# Fitting a minibinder to a charged surface on a MarR-type protein

How does a binder grip a surface where hydrophobic side chains lie scattered among charges? Covering them means displacing water from nearby arginines and carboxylates, which then need new partners. This is the problem posed by the target, an HTH marR-type domain-containing protein from Alphaproteobacteria, possibly represented here by a single domain.

Target sequence: MEKARLRTSPEEALDAQIGYNLRRASSLALNDFAVEMGDAALRPVTYGMLALIDEKPGIRAAELCRLLGMKSANMAPLLAELDERGLVERDDHAGDKRVQMLALTPAAKEAMPGWRQQVRRHEDRFLHRLTKKERATLLRLLRLIWTDED

Starting minibinder, 92 residues: SKEEIFKETVRALKRALVKVFQTDLSEETLNKAMDLFMKLRKALFASSDPGGEENFKKAAEEFEKSVYKIADEETKELLREIKEDFERKLRQ

A model of the two together, with the target as the first chain:
């Protein structure tokens, strides 16, 4: 009696699984971001917070949480870090942190164009093998995947 | 509440967008439709700001009209139902 052995189909191989490849690509992007933004001591999440606040001065902390897909408890220490570094200004309404209004300090506003340029270089570098059209398609597909949470 | 109505409408509009993405349209057309959806999503999150409700309705109308133009007949029917349901719920 011959044992039947199940072969992994090409689609079931680890290197053909989208989730595995996303993790590998994300690790490369995170490493590149860390090197590029190390002098500014910014991580993707703290840069994202600063960028969104710059786009809408006076943005409420609750809206910022929703845009970033973040719980308020996780945002609080990040806001405290940025506040301590002199990068954000905030105003509580009667001590309710959910109604905090946020703006960049003058120092952060002045630095923001340079940080955006660094992030642009970072993206161009880690995506250098992709054409402009391929990047646009990738962006659309990624957005489609993660906005299911709304 | 109006917030819940807006959220339900955005979810329904995204379902229509997914159907459009399964058709033979150019990547440029699909990318532009996704950009409009992201704009609508931002308007949803700002809908409680002063003028935010009107801005949301404007973004939803812009999105719906743009997707309607490129949708097949099944998806056009879905969009009409979403619009009618949205308007009905707002009157309540």
């Amino acid at each position: 009696m011959e044992k039947a052995r199940l072969r992994t189909s090409p689609e079931e191989a680890l290197d053909a699984q989208i989730g595995y490849n996303l993790r590998r690509a994300s690790s490369l992007a995170l490493n590149d971001f860390a090197v590029e933004m190390g002098d500014a001591a910014l991580r993707p999440v703290t840069y994202g917070m600063l960028a969104l606040i710059d786009e809408k001065p006076g943005i409420r902390a609750a809206e910022l949480c929703r845009l970033l897909g973040m719980k308020s408890a996780n945002m609080a220490p990040l806001l405290a870090e940025l506040d301590e570094r002199g990068l954000v200004e905030r105003d509580d309404h009667a001590g309710d942190k959910r109604v905090q209004m946020l703006a960049l300090t003058p120092a952060a506003k002045e630095a923001m164009p340079g940080w955006r340029q660094q992030v642009r270089r970072h993206e161009d570098r880690f995506l250098h093998r992709l054409t402009k059209k391929e990047r646009a398609t990738l962006l659309r597909l990624l957005r489609l995947i993660w906005t299911d949470e709304d | 509440s109006k917030e819940e109505i807006f959220k339900e409408t955005v979810r329904a509009l995204k379902r229509a967008l997914v159907k459009v993405f399964q058709t033979d349209l150019s990547e440029e057309t699909l990318n532009k439709a996704m950009d409009l959806f992201m704009k609508l999503r931002k308007a949803l999150f700002a809908s409680s700001d002063p003028g935010g409700e009107e801005n949301f309705k404007k973004a939803a109308e812009e999105f719906e009209k743009s997707v309607y133009k490129i949708a097949d007949e099944e998806t056009k029917e879905l969009l009409r139902e979403i619009k009618e349901d949205f308007e009905r719920k707002l009157r309540q």

All structures and binding effects described here are predicted by computation, and none is measured.

In the starting model, binder helices 1 and 2 lie against the target's C-terminal helix, around Arg140, Arg143, Leu144 and Trp146, and the tail beyond it. The end of helix 2 and the following loop reach another patch, around target Lys56, Arg66 and Leu67. Each step mutates the best design so far, called the parent, and is compared with it.

## Helix 3 and the contact face of helices 1 and 2

Step 1 puts glutamate in place of Lys69, on binder helix 3, and scores far below the parent. Lys69 has no consistent partner on the target, yet the mutant cannot be placed reliably. The contacts do not explain this, although reversing a charge might disturb the binder itself.

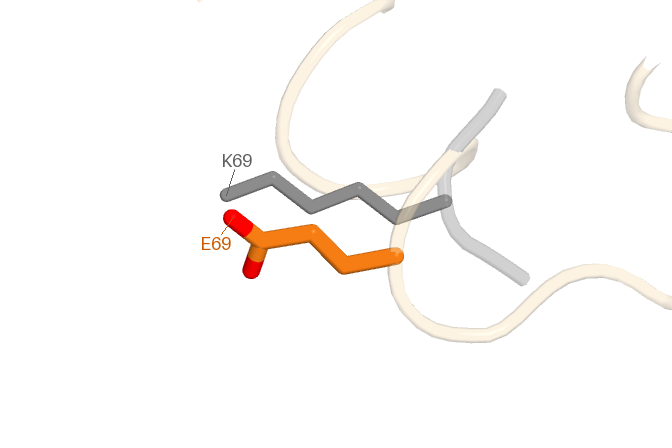
Glutamate (orange) in place of Lys69 (gray), with no target residue, blue in other close-ups, near enough to be drawn. Throughout, dashed lines are the polar contacts of just the one model drawn; the text goes by what most predictions agree on, which may be fewer bonds.

In step 2, asparagine in place of Arg41 on helix 2 gives a large predicted loss. The arginine lies along target Trp146 and Thr147 and forms a salt bridge with Asp150. Asparagine is shorter and neutral, which may be why no convincing complex emerges.

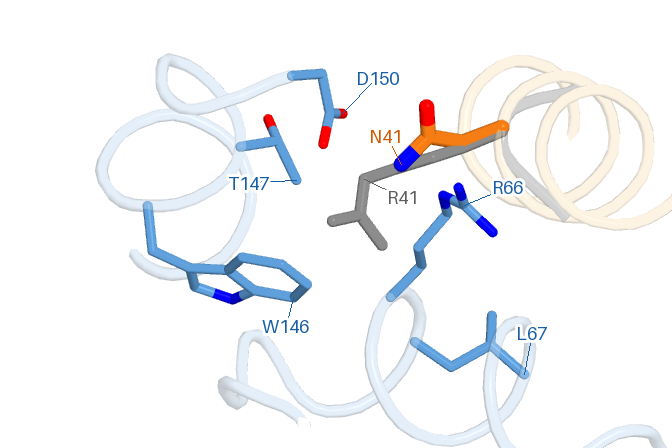
Asparagine in place of Arg41, overlaid on the parent's pose near target Arg66, Leu67, Trp146, Thr147 and Asp150.

Isoleucine in place of Met38, step 3, is computed to be strongly unfavorable. This helix 2 methionine nestles against target Arg143, Trp146 and Thr147, while the mutant's placement is uncertain. Both side chains are hydrophobic, so the likely issue is shape: isoleucine branches near the backbone and lacks methionine's flexible reach.

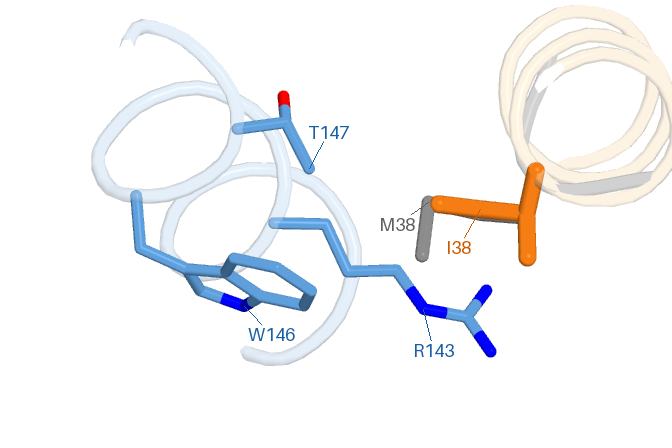
Isoleucine in place of Met38, overlaid on the parent's pose beside target Arg143, Trp146 and Thr147.

Step 4, leucine in place of Phe21 on helix 1, scores far below the parent. The ring rests against target Arg140 and Leu144, and without it the model finds no dependable binding arrangement. Leucine may suit Leu144 while offering Arg140 little, since it has no aromatic face to attract a cation.

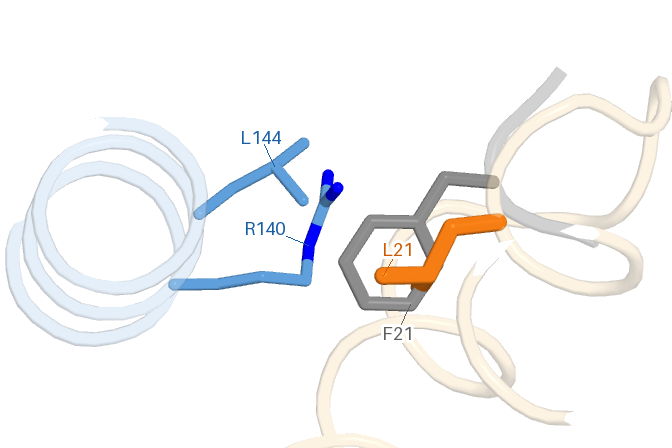
Leucine in place of Phe21, with target Arg140 and Leu144.

With isoleucine in place of Arg41, step 5 brings a large predicted loss. The complex becomes too uncertain to show anything replacing the contacts with target Trp146, Thr147 and Asp150. As both a polar and a hydrophobic substitute fare badly, this position probably depends on arginine's length, its charge or both.

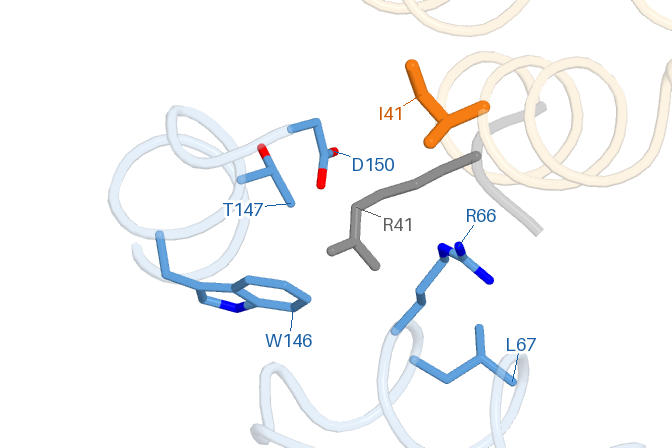
Isoleucine in place of Arg41, superposed on the parent's pose with target Arg66, Leu67, Trp146, Thr147 and Asp150.

## The end of helix 2 and its loop

Step 6 sets arginine in place of Phe45 and is computed to be highly unfavorable. The phenylalanine, late in helix 2, covers target Arg66 and Leu67, whereas the mutant has no well-defined position. A positive charge beside another arginine and a leucine is plausibly a poor match for both. The starting design is still the parent.

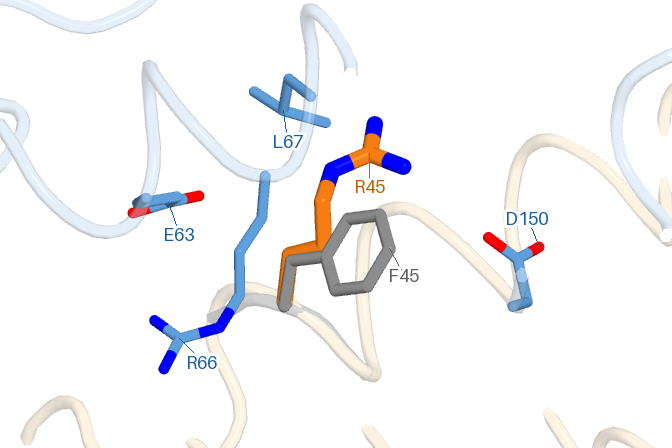
Arginine in place of Phe45, overlaid on the parent's pose near target Glu63, Arg66, Leu67 and Asp150.

Step 7 sets aspartate in place of Ser48, in the loop, and scores above the parent. Serine makes no lasting contact, but aspartate forms a salt bridge with target Arg66. Neighboring binder Asp49 also gains one with target Arg60. An acidic loop appears to complement these basic residues, and Asp48 is carried forward.

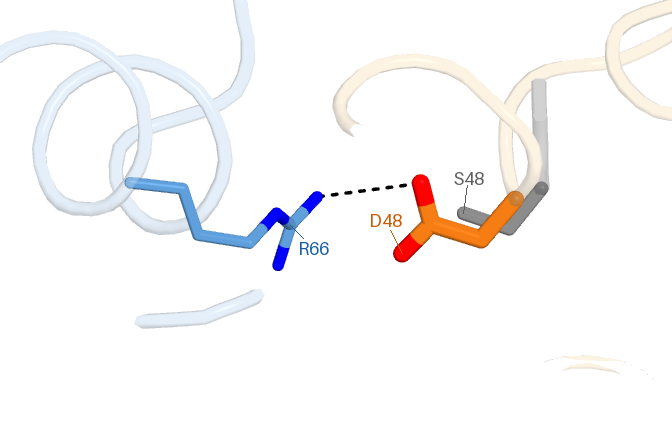
Aspartate in place of Ser48, with target Arg66.

## Around target Arg140

Step 8 combines glutamine in place of Leu30 with tyrosine in place of Asn31, for a large predicted loss. In the parent, both helix 2 residues touch target Arg140, and Asn31 also hydrogen-bonds to it and meets Ala136. The double mutant cannot be located with confidence. Crowding or a lost hydrogen bond could be responsible, but the mutations' effects cannot be separated.

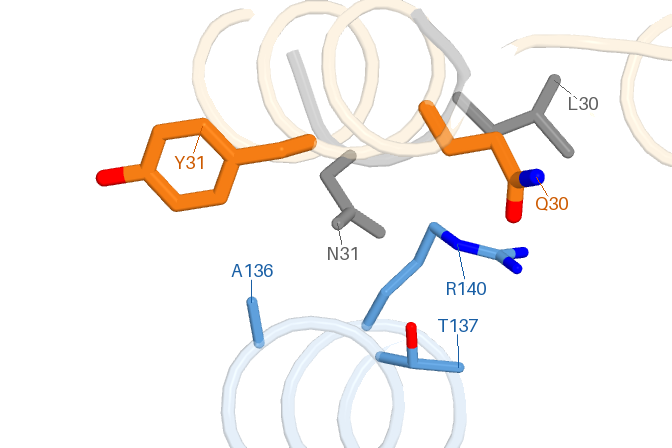
Glutamine in place of Leu30 and tyrosine in place of Asn31, overlaid on the parent's pose by target Ala136, Thr137 and Arg140.

Asparagine in place of Phe21, step 9, yields a predicted gain. The amide hydrogen-bonds to target Arg140, where the ring only rested against it, and contact with Leu144 persists. Binder Leu17 now touches Leu144 as well. Taken with step 4, this suggests that engaging Arg140 matters more here than being hydrophobic. Asn21 joins Asp48 in the parent.

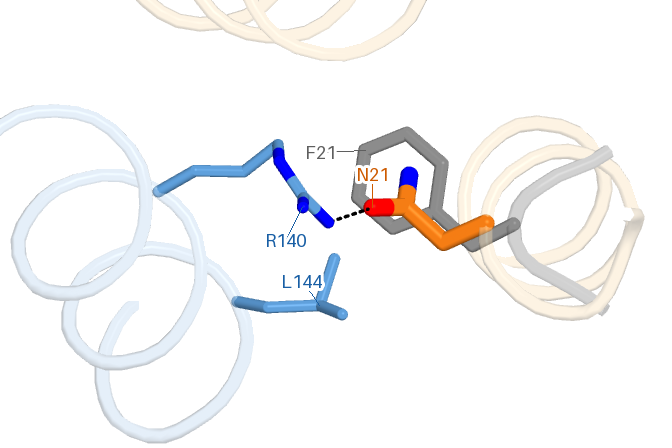
Asparagine in place of Phe21, with target Arg140 and Leu144.

## Across both target patches

In step 10, arginine in place of Ala46 at the end of helix 2 scores below the parent. Alanine only grazes target Lys56 and Glu63. Arginine hydrogen-bonds to the backbone of target Glu55, and binder Phe37 and Arg41 pick up contacts with Asp148. However, target Arg66 loses its salt bridge to Asp48 and its hydrogen bond to the Phe45 backbone, and binder Met38 leaves Trp146. These losses seem to outweigh the additions.

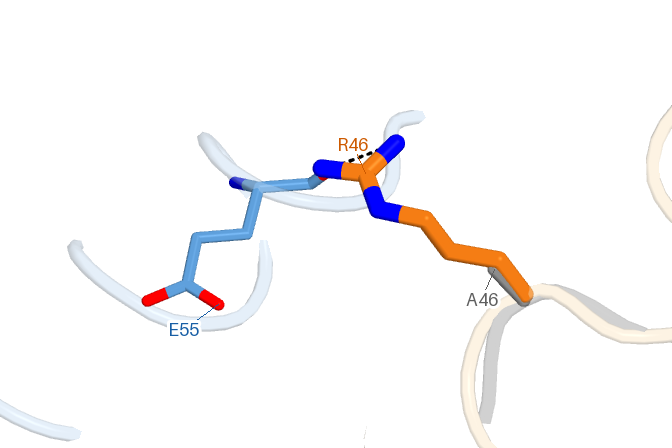
Arginine in place of Ala46 near target Glu55, with the parent overlaid on the mutant's pose.

Step 11 pairs aspartate in place of Asn21 with glutamine in place of Met34 and is computed to be strongly unfavorable. The parent's Asn21 bonds to target Arg140, while Met34 on helix 2 spans Arg140, Arg143 and Leu144. No reliable complex remains. Aspartate might seem a natural partner for arginine, but the pair makes a partly hydrophobic contact more polar, and either mutation could carry the cost.

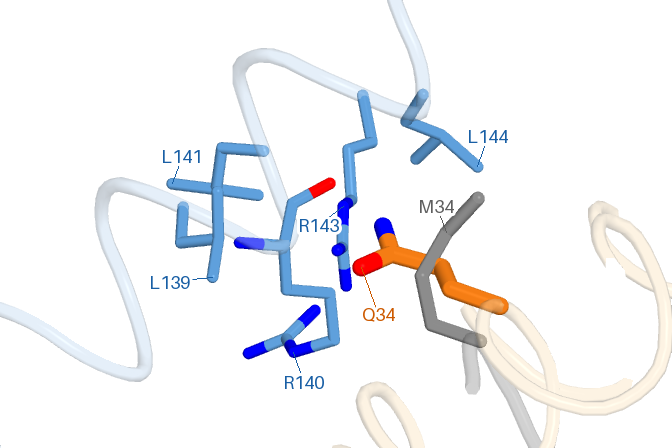
Glutamine in place of Met34, superposed on the parent's pose among target Leu139, Arg140, Leu141, Arg143 and Leu144.

Tyrosine in place of Phe45, step 12, scores about level with the parent. The ring still covers target Arg66 and Leu67, though the backbone hydrogen bond to Arg66 is no longer seen. Aromatic packing appears to be what counts, with no evident benefit from the hydroxyl. The parent keeps Phe45.

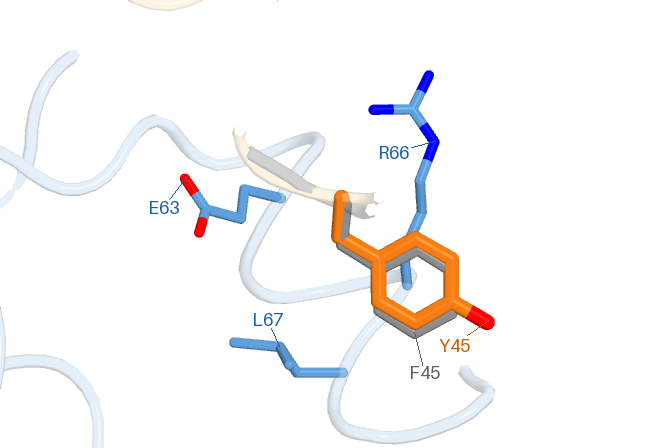
Tyrosine in place of Phe45, with target Glu63, Arg66 and Leu67.

Step 13 puts glutamine in place of both Met38 and Phe45, and the predicted loss is large. Met38 ordinarily meets target Arg143, Trp146 and Thr147, and Phe45 meets Arg66 and Leu67. With amides at both sites, the binder's placement is unresolved. Weaker nonpolar packing is a reasonable explanation, though each mutation's share is unknown.

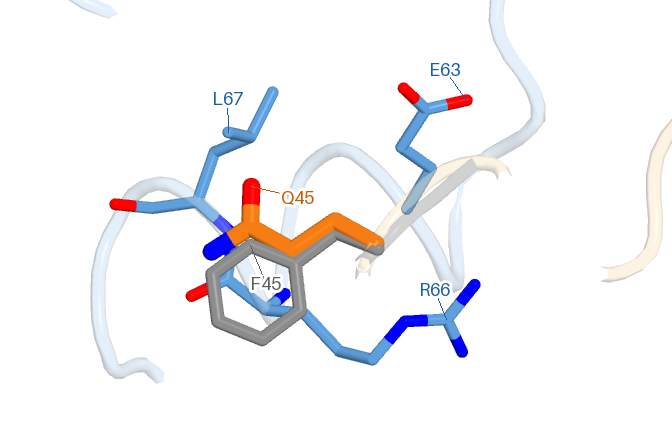
Glutamine in place of Phe45, overlaid on the parent's pose beside target Glu63, Arg66 and Leu67.

Step 14, alanine in place of Asn21 with serine in place of Asp48, scores far below the parent. It removes the side chains that bond to target Arg140 and Arg66, leaving no trustworthy arrangement. The starting design holds its position with Ser48, which casts suspicion on alanine, but that mutation is not tested alone.

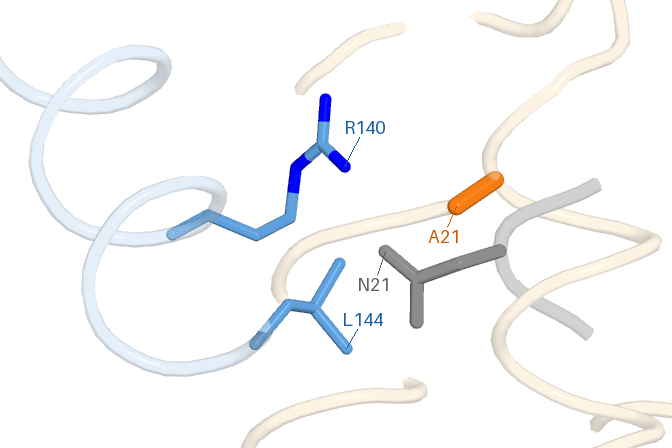
Alanine in place of Asn21, with target Arg140 and Leu144.

## Helix 1 and the start of helix 2

In step 15, tyrosine in place of Leu30 is computed to be very unfavorable. Like leucine, it lies against target Arg140, but the distant salt bridge between binder Asp48 and target Arg66 disappears. The bulkier ring may subtly alter how helix 2 sits, although the local contacts do not account for so large a drop.

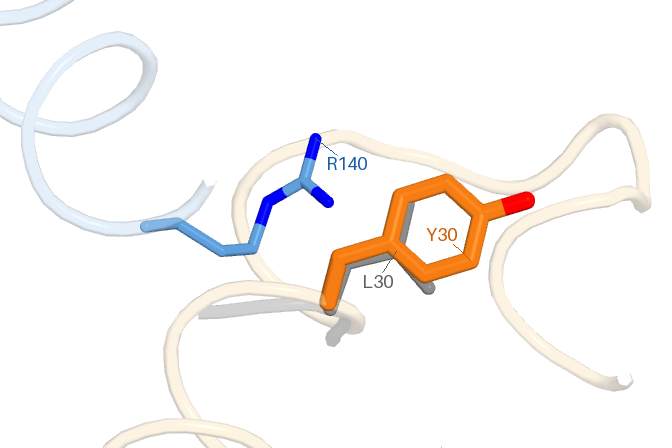
Tyrosine in place of Leu30, with target Arg140.

Isoleucine in place of Lys14, step 16, produces a large predicted loss. From helix 1, the lysine hydrogen-bonds to target Thr147 and the Leu144 backbone and pairs with Asp148. An isoleucine side chain can do none of this, and the mutant's binding mode is unclear. Lysine's ammonium group probably suits the exposed carbonyls where the target helix ends.

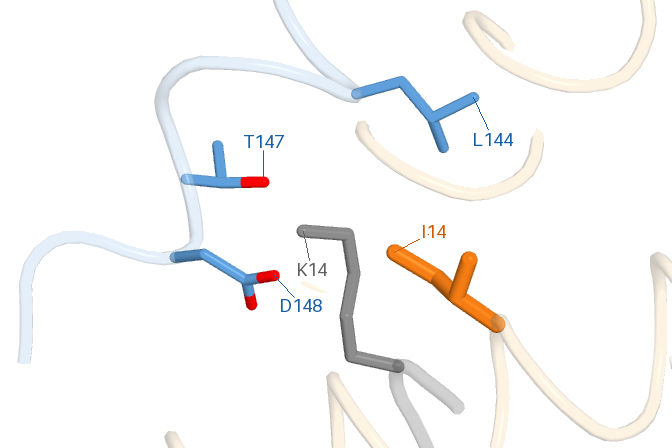
Isoleucine in place of Lys14, overlaid on the parent's pose near target Leu144, Thr147 and Asp148.

Step 17 combines arginine in place of Glu3 with lysine in place of Leu30 and is computed to be favorable. Glu3, early in helix 1, has no regular partner, whereas Arg3 touches target Arg66. Lys30 keeps leucine's contact with target Arg140, perhaps because its slender chain fits where tyrosine's ring is awkward. Elsewhere, binder Asn31 gains contact with Ala136 and binder Arg41 a salt bridge to Asp148, while binder Glu27 loses packing against Thr137. Both new side chains sit near positive target residues, so direct charge pairing does not explain the gain, and neither can take the credit alone. Both enter the parent.

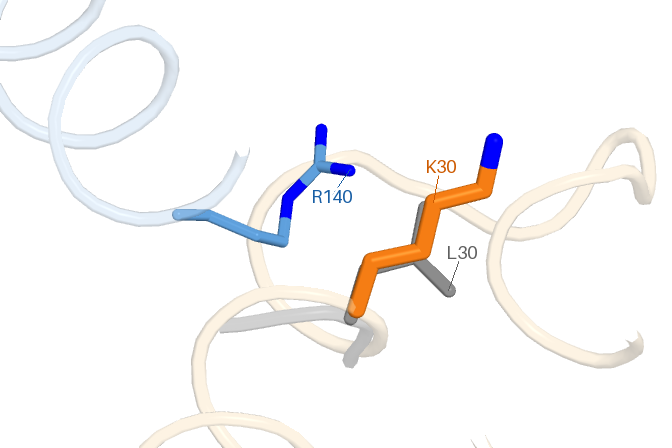
Lysine in place of Leu30, with target Arg140.

Step 18 combines phenylalanine in place of Lys14 with aspartate in place of Glu27 and scores far below the parent. The ring touches target Leu144 and Glu149 but gives up lysine's hydrogen bonds to Leu144 and Thr147. On helix 2, the shorter Asp27 retains the salt bridge to target Arg140 and loses the hydrogen bond to Thr137. The binder also moves, parting its Met38 from Thr147 and breaking the bonds from its Arg41 to Asp148 and its Phe45 backbone to Arg66. Step 16 makes the missing lysine a plausible cause, though Asp27 may contribute.

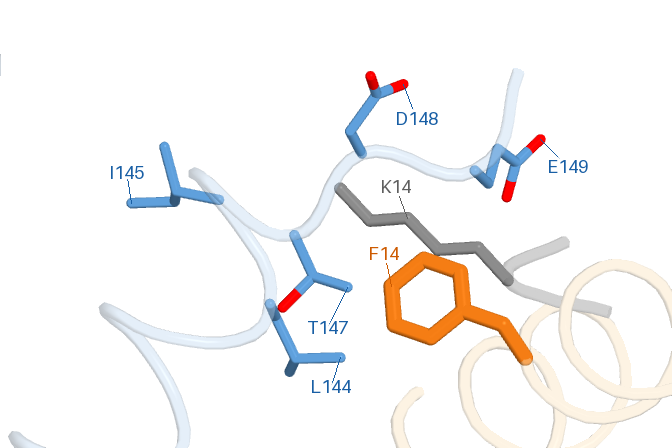
Phenylalanine in place of Lys14, with target Leu144, Ile145, Thr147, Asp148 and Glu149.

## The whole interface

The best design comes from step 17 and carries Arg3, Asn21, Lys30 and Asp48. It scores far above the starting design, and its interface is predicted with confidence.

Final sequence: SKREIFKETVRALKRALVKVNQTDLSEETKNKAMDLFMKLRKALFASDDPGGEENFKKAAEEFEKSVYKIADEETKELLREIKEDFERKLRQ

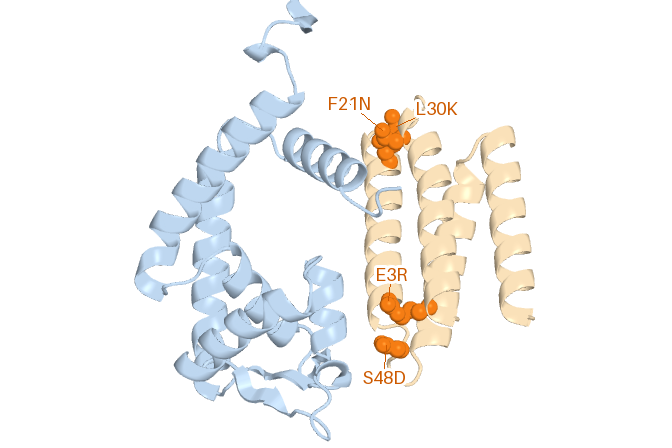
The final complex, with the target pale blue, the binder pale orange and side chains that differ from the start as orange spheres.

Along the target's C-terminal helix, the predictions favor flexible nonpolar side chains bordered by polar ones. Binder Met34 and Met38, joined by Leu17, cover the stretch from target Arg140 to Thr147. Binder Asn21, Glu27 and Asn31 give Arg140 polar partners, and asparagine is the best residue tried at position 21. Where the target helix gives way to its tail, long, basic side chains are preferred at binder positions 14 and 41.

At the patch around target Arg66 and Leu67, the predictions favor phenylalanine or tyrosine at binder position 45 and a small residue at 46. An acidic loop completes the fit, with binder Asp48 facing Arg66 and Asp49 facing Lys56 and Arg60.

The computed results argue against neutral replacements for binder Lys14 or Arg41, leucine at 21, tyrosine at 30, isoleucine at 38, and arginine at 45 or 46. They also discourage charge reversal at Lys69, even though it lies outside the contact surface. On this target, matching a side chain's reach and bonding ability to its neighbors appears to serve predicted binding better than hydrophobicity alone.